Biochemist: The target is an ANTAR domain-containing protein from Actinosynnema, possibly just one domain of it: MSSDQQHPTTDEQALRQELAEAQATLRQLRSAMPTNRLIGVATGIIAERLRVTPERALDTLVRASQNDNRKLRDVAMDVVNEHRGLTTLDG

The starting design is a 94-residue minibinder: PSLRDRADLAALQMILFARRIRRRYRRRRGAGSRRRTRRLVRALYRVTDYIVPSLSNGTLNPNAVLARFRAEVGDDDDLQEFYEFLRDFFRRRA

Computed backbone of the complex, before any changes:
Amino acid sequence: MSSDQQHPTTDEQALRQELAEAQATLRQLRSAMPTNRLIGVATGIIAERLRVTPERALDTLVRASQNDNRKLRDVAMDVVNEHRGLTTLDG
Amino acid sequence: PSLRDRADLAALQMILFARRIRRRYRRRRGAGSRRRTRRLVRALYRVTDYIVPSLSNGTLNPNAVLARFRAEVGDDDDLQEFYEFLRDFFRRRA
């Protein structure tokens, strides 16, 4: 095994912080995605998960938006975030 | 709206509800809260996995979906509101 790693344990903590910052940046970039692109990604996820056509998946997303009285972008964002296993907290 | 349309929406709502559970428990720090969140979300996905094949086979039975949801989740207060949503959702047949 490689034994020439001579770094202190504080290097490990610095790496964790760097990873956390990278993950936060990724979430922010995702939230800045144009609405039509975000909806398209969510549509693809739902079509694959429910084994339905993209058209039917989009219709289902729209119905969920109306049923929950939420903007379609926000529903799409939840689908994308849950699919990747990320939980996004704003603020 | 057909039974298929409503089942599709219900399956999507389970995914969205998993998001709500994760968000609700994110404010509570600790291993116990994370374990409970994982258990509840896994239960929702097991019910979703039940719904999706039933849609493909054309064998979806709303009462069976509700019974499966109860079997996976029990009487958990956080999921009771979603059970009531599903019950009411499937009772509105076209």
């Amino acid at each position: 095994m490689s034994s020439d790693q001579q770094h202190p344990t504080t290097d490990e903590q610095a790496l964790r912080q760097e990873l956390a910052e990278a993950q936060a940046t990724l979430r922010q970039l995702r939230s800045a995605m144009p609405t039509n692109r975000l909806i398209g990604v969510a549509t693809g996820i739902i079509a694959e998960r429910l084994r339905v056509t993209p058209e039917r998946a989009l219709d289902t997303l729209v119905r969920a938006s109306q049923n929950d009285n939420r903007k379609l972008r926000d529903v799409a964002m939840d689908v994308v975030n849950e699919h990747r296993g990320l939980t996004t907290l704003d603020g | 709206p057909s039974l298929r349309d409503r089942a599709d929406l219900a399956a999507l709502q389970m995914i969205l509800f998993a998001r709500r559970i994760r968000r609700r428990y994110r404010r509570r720090r600790g291993a116990g809260s994370r374990r409970r969140t994982r258990r509840l979300v896994r239960a929702l996905y097991r019910v979703t996995d039940y719904i999706v094949p039933s849609l493909s086979n054309g064998t979806l039975n709303p009462n069976a979906v509700l019974a499966r949801f109860r079997a996976e989740v029990g009487d958990d207060d956080d999921l009771q509101e979603f059970y009531e949503f599903l019950r009411d959702f499937f009772r509105r047949r076209a």

Where do they meet?

Structural biologist: The binder's first helix lies across a helical face of the target, where nonpolar Ile46, Leu50, Leu61, Ala64 and Val75 are bordered by charged residues such as Arg56, Arg63, Asp78 and Glu82. Its second helix reaches target Arg49 and Arg51. All structures and binding effects here are computed predictions, not measurements.

Biochemist: The first round changes binder leucine 12 to valine and serine 56 to histidine. Leu12 touches target Ile46, Thr60, Leu61 and Ala64; Ser56 has no stable contact. Does this raise, lower or preserve predicted binding?

Structural biologist: It raises predicted binding, so both mutations carry forward. Val12 keeps Ile46 and Thr60, while His56 rests against target Arg51 and hydrogen-bonds to the Leu50 backbone. Either the smaller side chain or the new bond could be responsible.

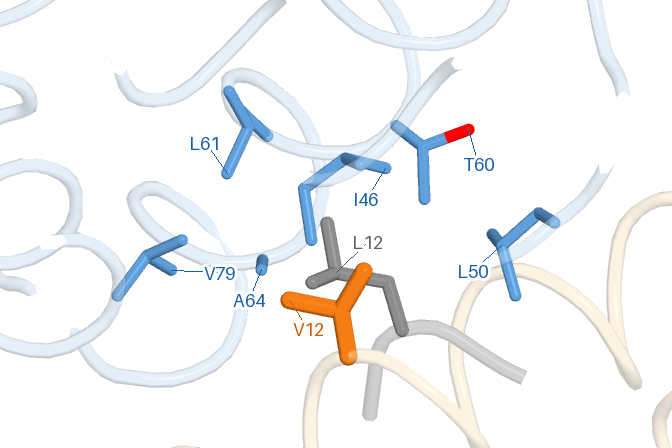
Leucine 12 to valine near target Ile46, Thr60, Leu61 and Ala64, with the old side chain gray, the new one orange and target residues blue. The close-ups each come from a single predicted structure, whose polar contacts are dashed; a bond that most other predictions lack is treated as absent in the text.

Biochemist: Next, binder leucine 9 to alanine and arginine 29 to lysine. Leu9 lies against target Arg63 and Ala64; Arg29, in a loop, has no lasting contact. Up, down or flat?

Structural biologist: Far down, by prediction. Ala9 only grazes target Thr60, and Lys29 stays unengaged. Lost packing may contribute, but the two effects aren't separable.

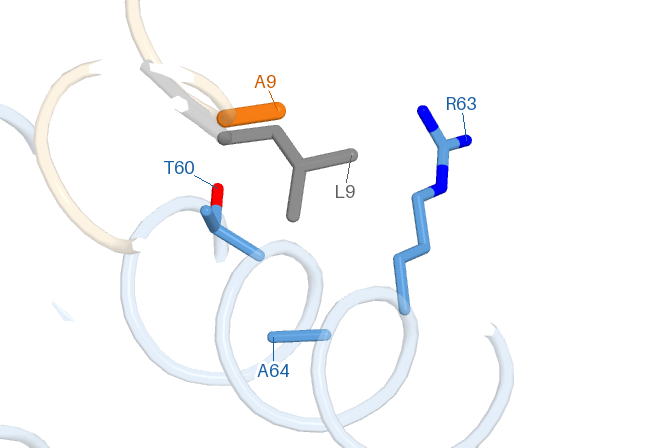
Leucine 9 to alanine, with target Thr60, Arg63 and Ala64.

Biochemist: Now binder arginine 4 to tyrosine and histidine 56 to glutamine. Arg4 sits near the like-charged target Arg56; His56 holds Leu50 and Arg51. I claim this beats the best design so far. Agree?

Structural biologist: Disagree; it is predicted to bind worse. Tyr4 finds no steady partner. Gln56 still touches target Arg51 but lacks the backbone hydrogen bond, a plausible cost.

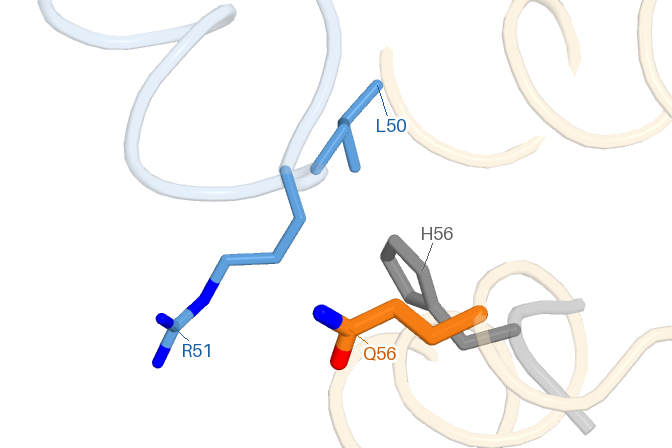
Histidine 56 to glutamine, with target Leu50 and Arg51.

Biochemist: Binder Leu16 touches target Val75 and Asp78. Is leucine 16 to phenylalanine predicted to weaken binding?

Structural biologist: Yes, weaker binding is predicted. The ring adds contacts with target Ala64 and Asp68, but may be too bulky for this spot.

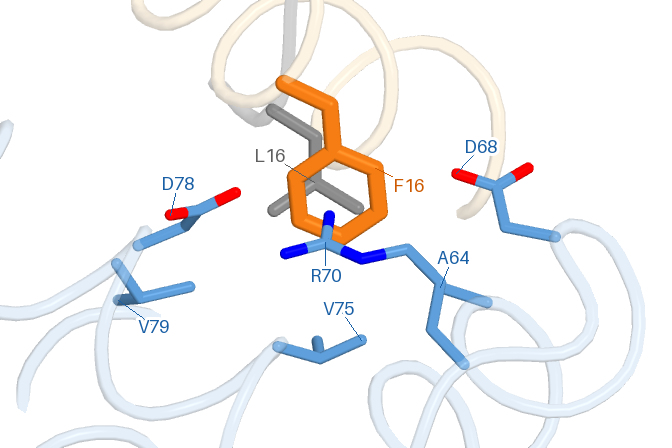
Leucine 16 to phenylalanine, with target Ala64, Asp68, Val75 and Asp78.

Biochemist: Take binder arginine 19 to lysine with histidine 56 to phenylalanine. Arg19 touches target Asp78 and salt-bridges Glu82; His56 bonds to the Leu50 backbone. Is modelled binding raised, lowered or preserved?

Structural biologist: Predicted binding is greatly lowered, with no reliable pose. Lysine keeps the charge, whereas phenylalanine cannot form histidine's hydrogen bond, so I tentatively suspect position 56.

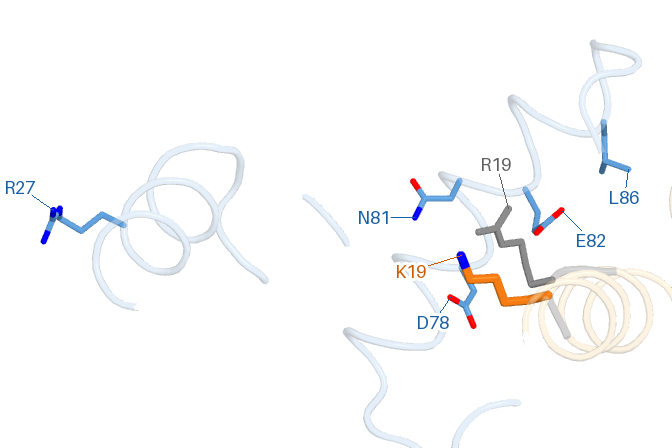
Arginine 19 to lysine, with target Asp78, Asn81 and Glu82.

Biochemist: Binder Val12 sits against target Ile46 and Thr60. Up, down or flat after valine 12 to isoleucine?

Structural biologist: Down, in the model. Ile12 also reaches target Leu61, but binder Asp5 loses a backbone hydrogen bond with target Arg63. The extra carbon may shift the helix.

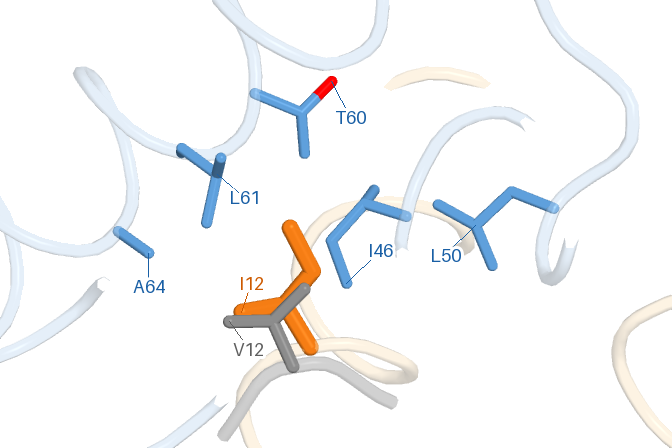
Valine 12 to isoleucine, with target Ile46, Thr60 and Leu61.

Biochemist: Binder Asp8 touches target Leu50 and salt-bridges Arg56. I claim aspartate 8 to glutamate improves predicted binding. Agree?

Structural biologist: Agree, it is predicted to bind better and becomes the best design so far. Glu8 keeps both partners, and binder His56 gains a hydrogen bond to the target Arg51 backbone. The longer side chain may let the salt bridge form more comfortably.

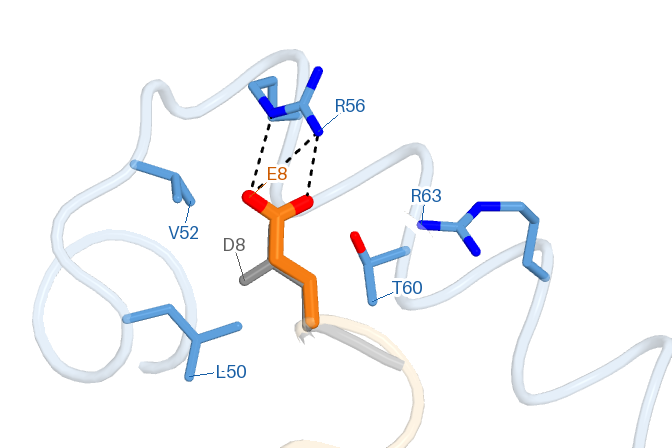
Aspartate 8 to glutamate, with target Leu50 and Arg56.

Biochemist: Then binder glutamate 8 to aspartate with phenylalanine 85 to histidine. Glu8 engages target Leu50 and Arg56; Phe85, in the fourth helix, skims Asn67. Is weaker binding expected?

Structural biologist: Yes, predicted binding is weaker. Asp8 keeps the same partners, and His85 has no stable contact. Undoing the previous gain could suffice, though His85 may contribute.

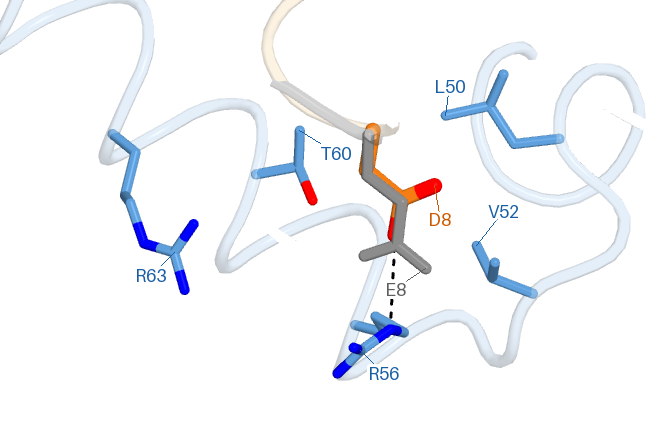
Glutamate 8 to aspartate, with target Leu50 and Arg56.

Biochemist: What about binder leucine 9 to alanine alone? Leu9 now touches target Thr60, Arg63 and Ala64. Does that raise, lower or preserve computed binding?

Structural biologist: It roughly preserves predicted binding, and Leu9 stays. Ala9 hardly reaches target Thr60, while binder Asp5 trades its backbone bond with Arg63 for a salt bridge. The large loss in round two may therefore reflect Lys29, or having Asp8 then; the contacts don't settle it.

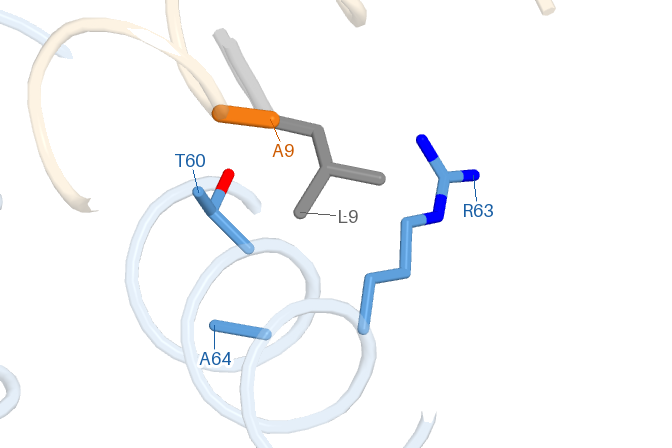
Leucine 9 to alanine, with target Thr60, Arg63 and Ala64.

Biochemist: Next, binder valine 12 to glutamine and phenylalanine 85 to lysine. Val12 contacts target Ile46 and Thr60; Phe85 brushes Asn67. Up, down or flat?

Structural biologist: Sharply down in the prediction, without a trustworthy pose. Burying an amide in a largely nonpolar spot is probably costly, though Lys85 could also disturb the binder's fold.

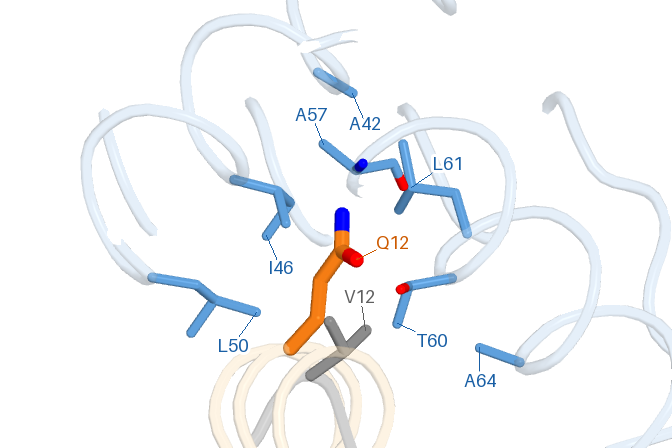
Valine 12 to glutamine, laid onto the earlier design's pose, with target Ile46, Thr60 and Leu61.

Biochemist: Binder Leu16 rests on target Val75. I claim leucine 16 to alanine beats the best design so far. Agree?

Structural biologist: Disagree; it is predicted to bind far worse, and no convincing complex emerges. A methyl group probably leaves a gap over Val75.

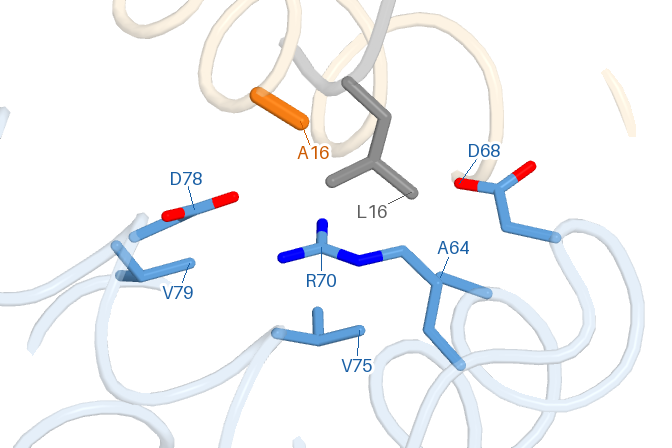
Leucine 16 to alanine, with target Ala64, Val75 and Val79.

Biochemist: Now binder leucine 9 to aspartate and isoleucine 15 to aspartate. Leu9 touches target Thr60, Arg63 and Ala64; Ile15 touches Arg49, Val79 and Glu82. Is this variant expected to bind less well?

Structural biologist: Yes, much weaker binding is predicted, with no dependable pose. Both mutations put charge where nonpolar packing was, and Asp15 might repel target Glu82. Either could be responsible.

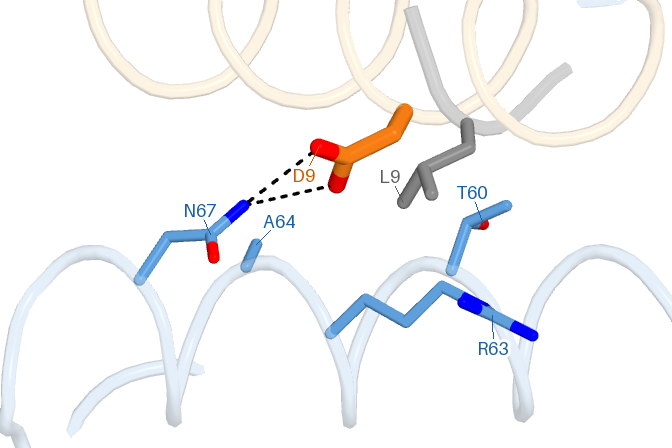
Leucine 9 to aspartate, with target Thr60, Arg63 and Ala64.

Biochemist: Does binder leucine 16 to asparagine, at the contact with target Val75, raise, lower or preserve modelled binding?

Structural biologist: It lowers predicted binding greatly, leaving the placement uncertain. Asparagine approaches leucine's size but is polar. Together with alanine and phenylalanine, this suggests both size and hydrophobicity matter here.

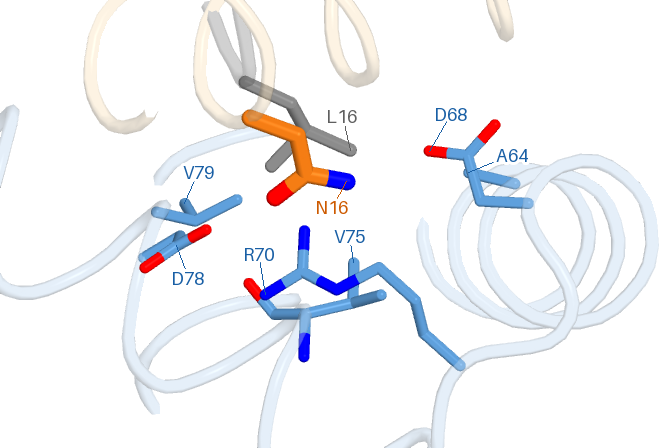
Leucine 16 to asparagine, laid onto the earlier design's pose, with target Ala64, Val75 and Val79.

Biochemist: Consider binder isoleucine 15 to glutamate with tyrosine 45 to leucine. Ile15 contacts target Arg49, Val79 and Glu82; Tyr45 touches Arg49 and hydrogen-bonds to Glu82. Up, down or flat?

Structural biologist: Far down, as modelled, and the pose is unreliable. Glu15 would bring negative charge near target Glu82, and Leu45 cannot keep the hydrogen bond. Both may hurt.

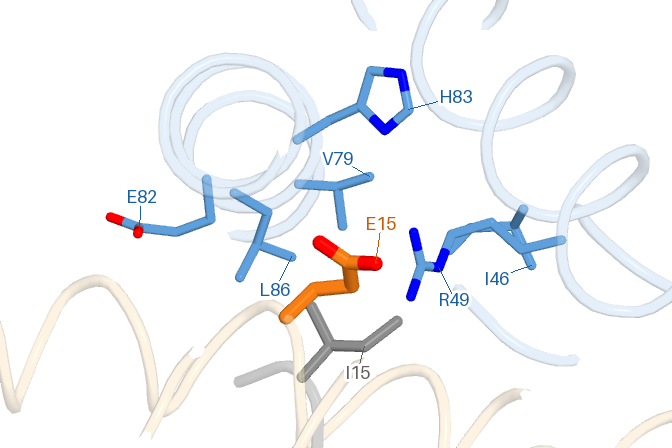
Isoleucine 15 to glutamate, with target Arg49, Val79 and Glu82.

Biochemist: Then binder arginine 19 to tyrosine and arginine 23 to asparagine. Arg19 touches target Asp78, Asn81 and Glu82; Arg23 salt-bridges Asp78 but lies near positive Arg70. I claim this is predicted to bind better. Agree?

Structural biologist: Disagree; the prediction is about equal, so neither is kept. Tyr19 retains those neighbors and hydrogen-bonds to target Asn81. Asn23 loses both the attraction and the repulsion, which may cancel.

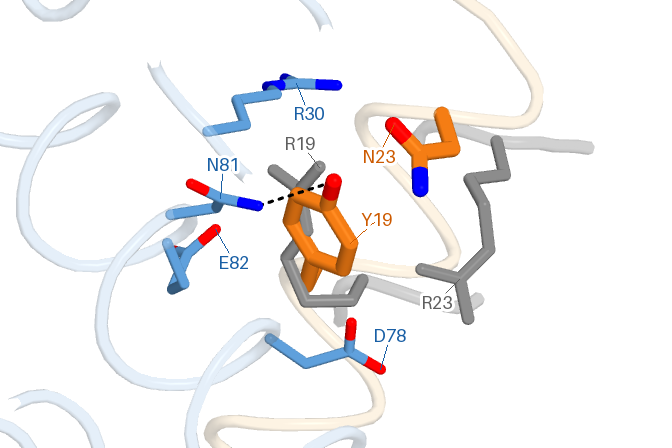
Arginine 19 to tyrosine and arginine 23 to asparagine, with target Asp78, Asn81 and Glu82.

Biochemist: Binder Tyr45 lies against target Arg49 and hydrogen-bonds to Glu82. Is tyrosine 45 to histidine predicted to weaken binding?

Structural biologist: No, better binding is predicted, making this the best design so far. His45 hydrogen-bonds to both Arg49 and Glu82. Binder Thr48 now touches target Arg49, and binder Asp49 salt-bridges it. The smaller ring, able to donate and accept hydrogen bonds, may let the second helix settle closer.

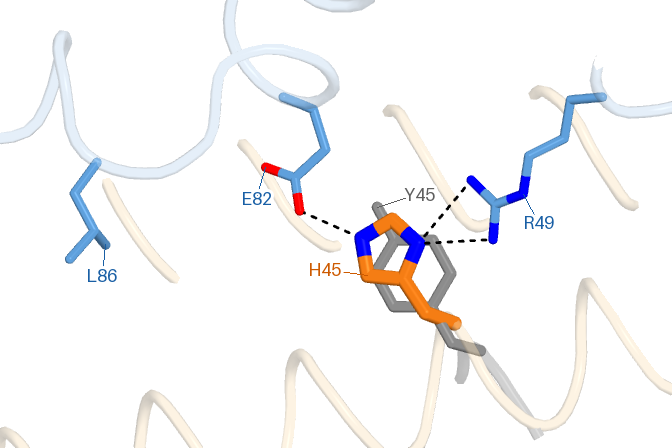
Tyrosine 45 to histidine, with target Arg49 and Glu82.

Biochemist: Binder Arg19 touches target Asp78 and Asn81 and salt-bridges Glu82. Does arginine 19 to glycine raise, lower or preserve computed binding?

Structural biologist: It about preserves predicted binding, and Arg19 stays. Gly19 scarcely meets Glu82, but binder Arg22 gains contacts with target Gly85 and Gly91, perhaps compensating. This tolerance adds to the suspicion of Phe56 in round five.

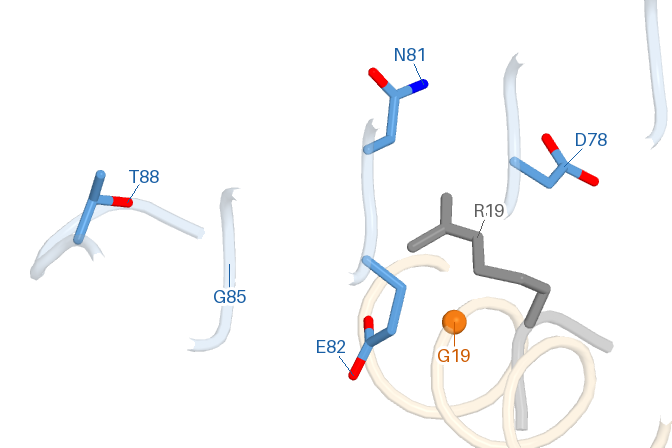
Arginine 19 to glycine, with target Asp78, Asn81 and Glu82.

Biochemist: Binder Arg4 sits near target Arg56, positive beside positive. Up, down or flat after arginine 4 to glutamine?

Structural biologist: Flat, by prediction, so it isn't kept. Gln4 only brushes Arg56. The repulsion seems to matter little, perhaps because water screens it.

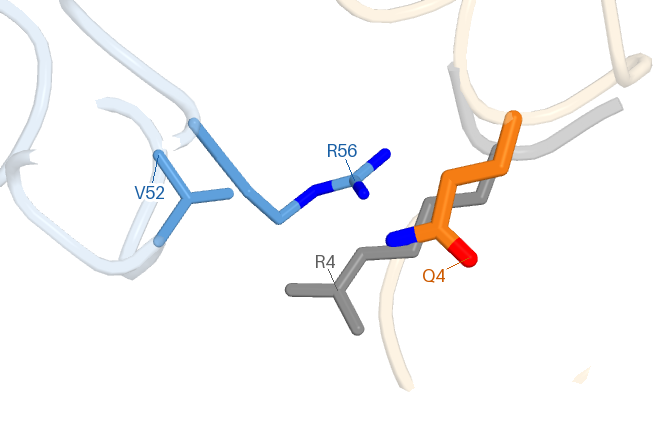
Arginine 4 to glutamine, with target Val52 and Arg56.

Biochemist: Binder Glu8 salt-bridges target Arg56. I claim glutamate 8 to aspartate, alone, improves on the best design so far. Agree?

Structural biologist: Disagree; it is predicted to bind worse. Asp8 keeps the bridge and touches target Leu50, but binder Leu9 loses Thr60. As in round seven, glutamate's reach seems to suit the spacing.

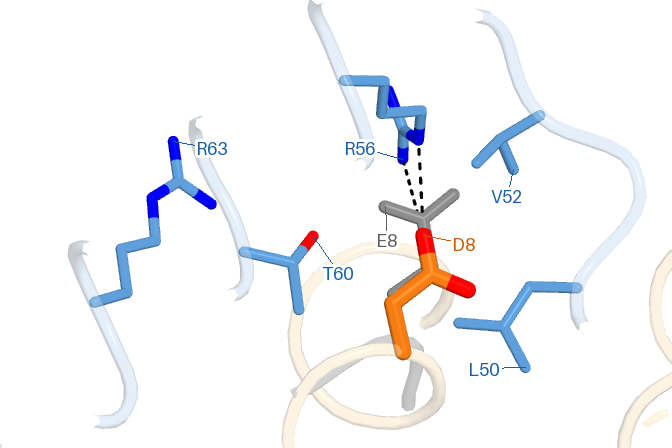
Glutamate 8 to aspartate, with target Leu50, Arg56 and Thr60.

Biochemist: Which design comes out best overall?

Structural biologist: The one from round sixteen: PSLRDRAELAAVQMILFARRIRRRYRRRRGAGSRRRTRRLVRALHRVTDYIVPSLHNGTLNPNAVLARFRAEVGDDDDLQEFYEFLRDFFRRRA

It carries aspartate 8 to glutamate, leucine 12 to valine, tyrosine 45 to histidine and serine 56 to histidine. It is predicted to bind far better than the start, with a confidently modelled interface.

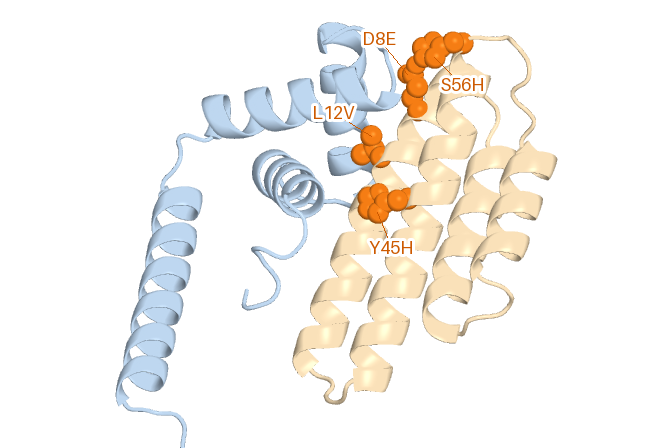
The whole final complex, target pale blue and binder pale orange, with side chains that differ from the start as orange spheres.

Biochemist: So what does this target want from a binder?

Structural biologist: The predictions favor a closely fitted nonpolar center on the binder's first helix: valine at 12 against target Ile46 and Thr60, leucine at 16 over Val75, and probably isoleucine at 15. Around it, they favor glutamate at 8 for target Arg56, histidine at 45 between Arg49 and Glu82, and probably histidine at 56 for the Leu50 and Arg51 backbone. Binder positions 4, 9 and 19 each tolerate a smaller residue.

They disfavor extra bulk at 12 or 16, a small or polar residue at 16, and shortening the acid at 8. On the less certain evidence of paired mutations, they also disfavor a polar residue at 12, acids at 15, and losing the hydrogen bonds at 45 or 56.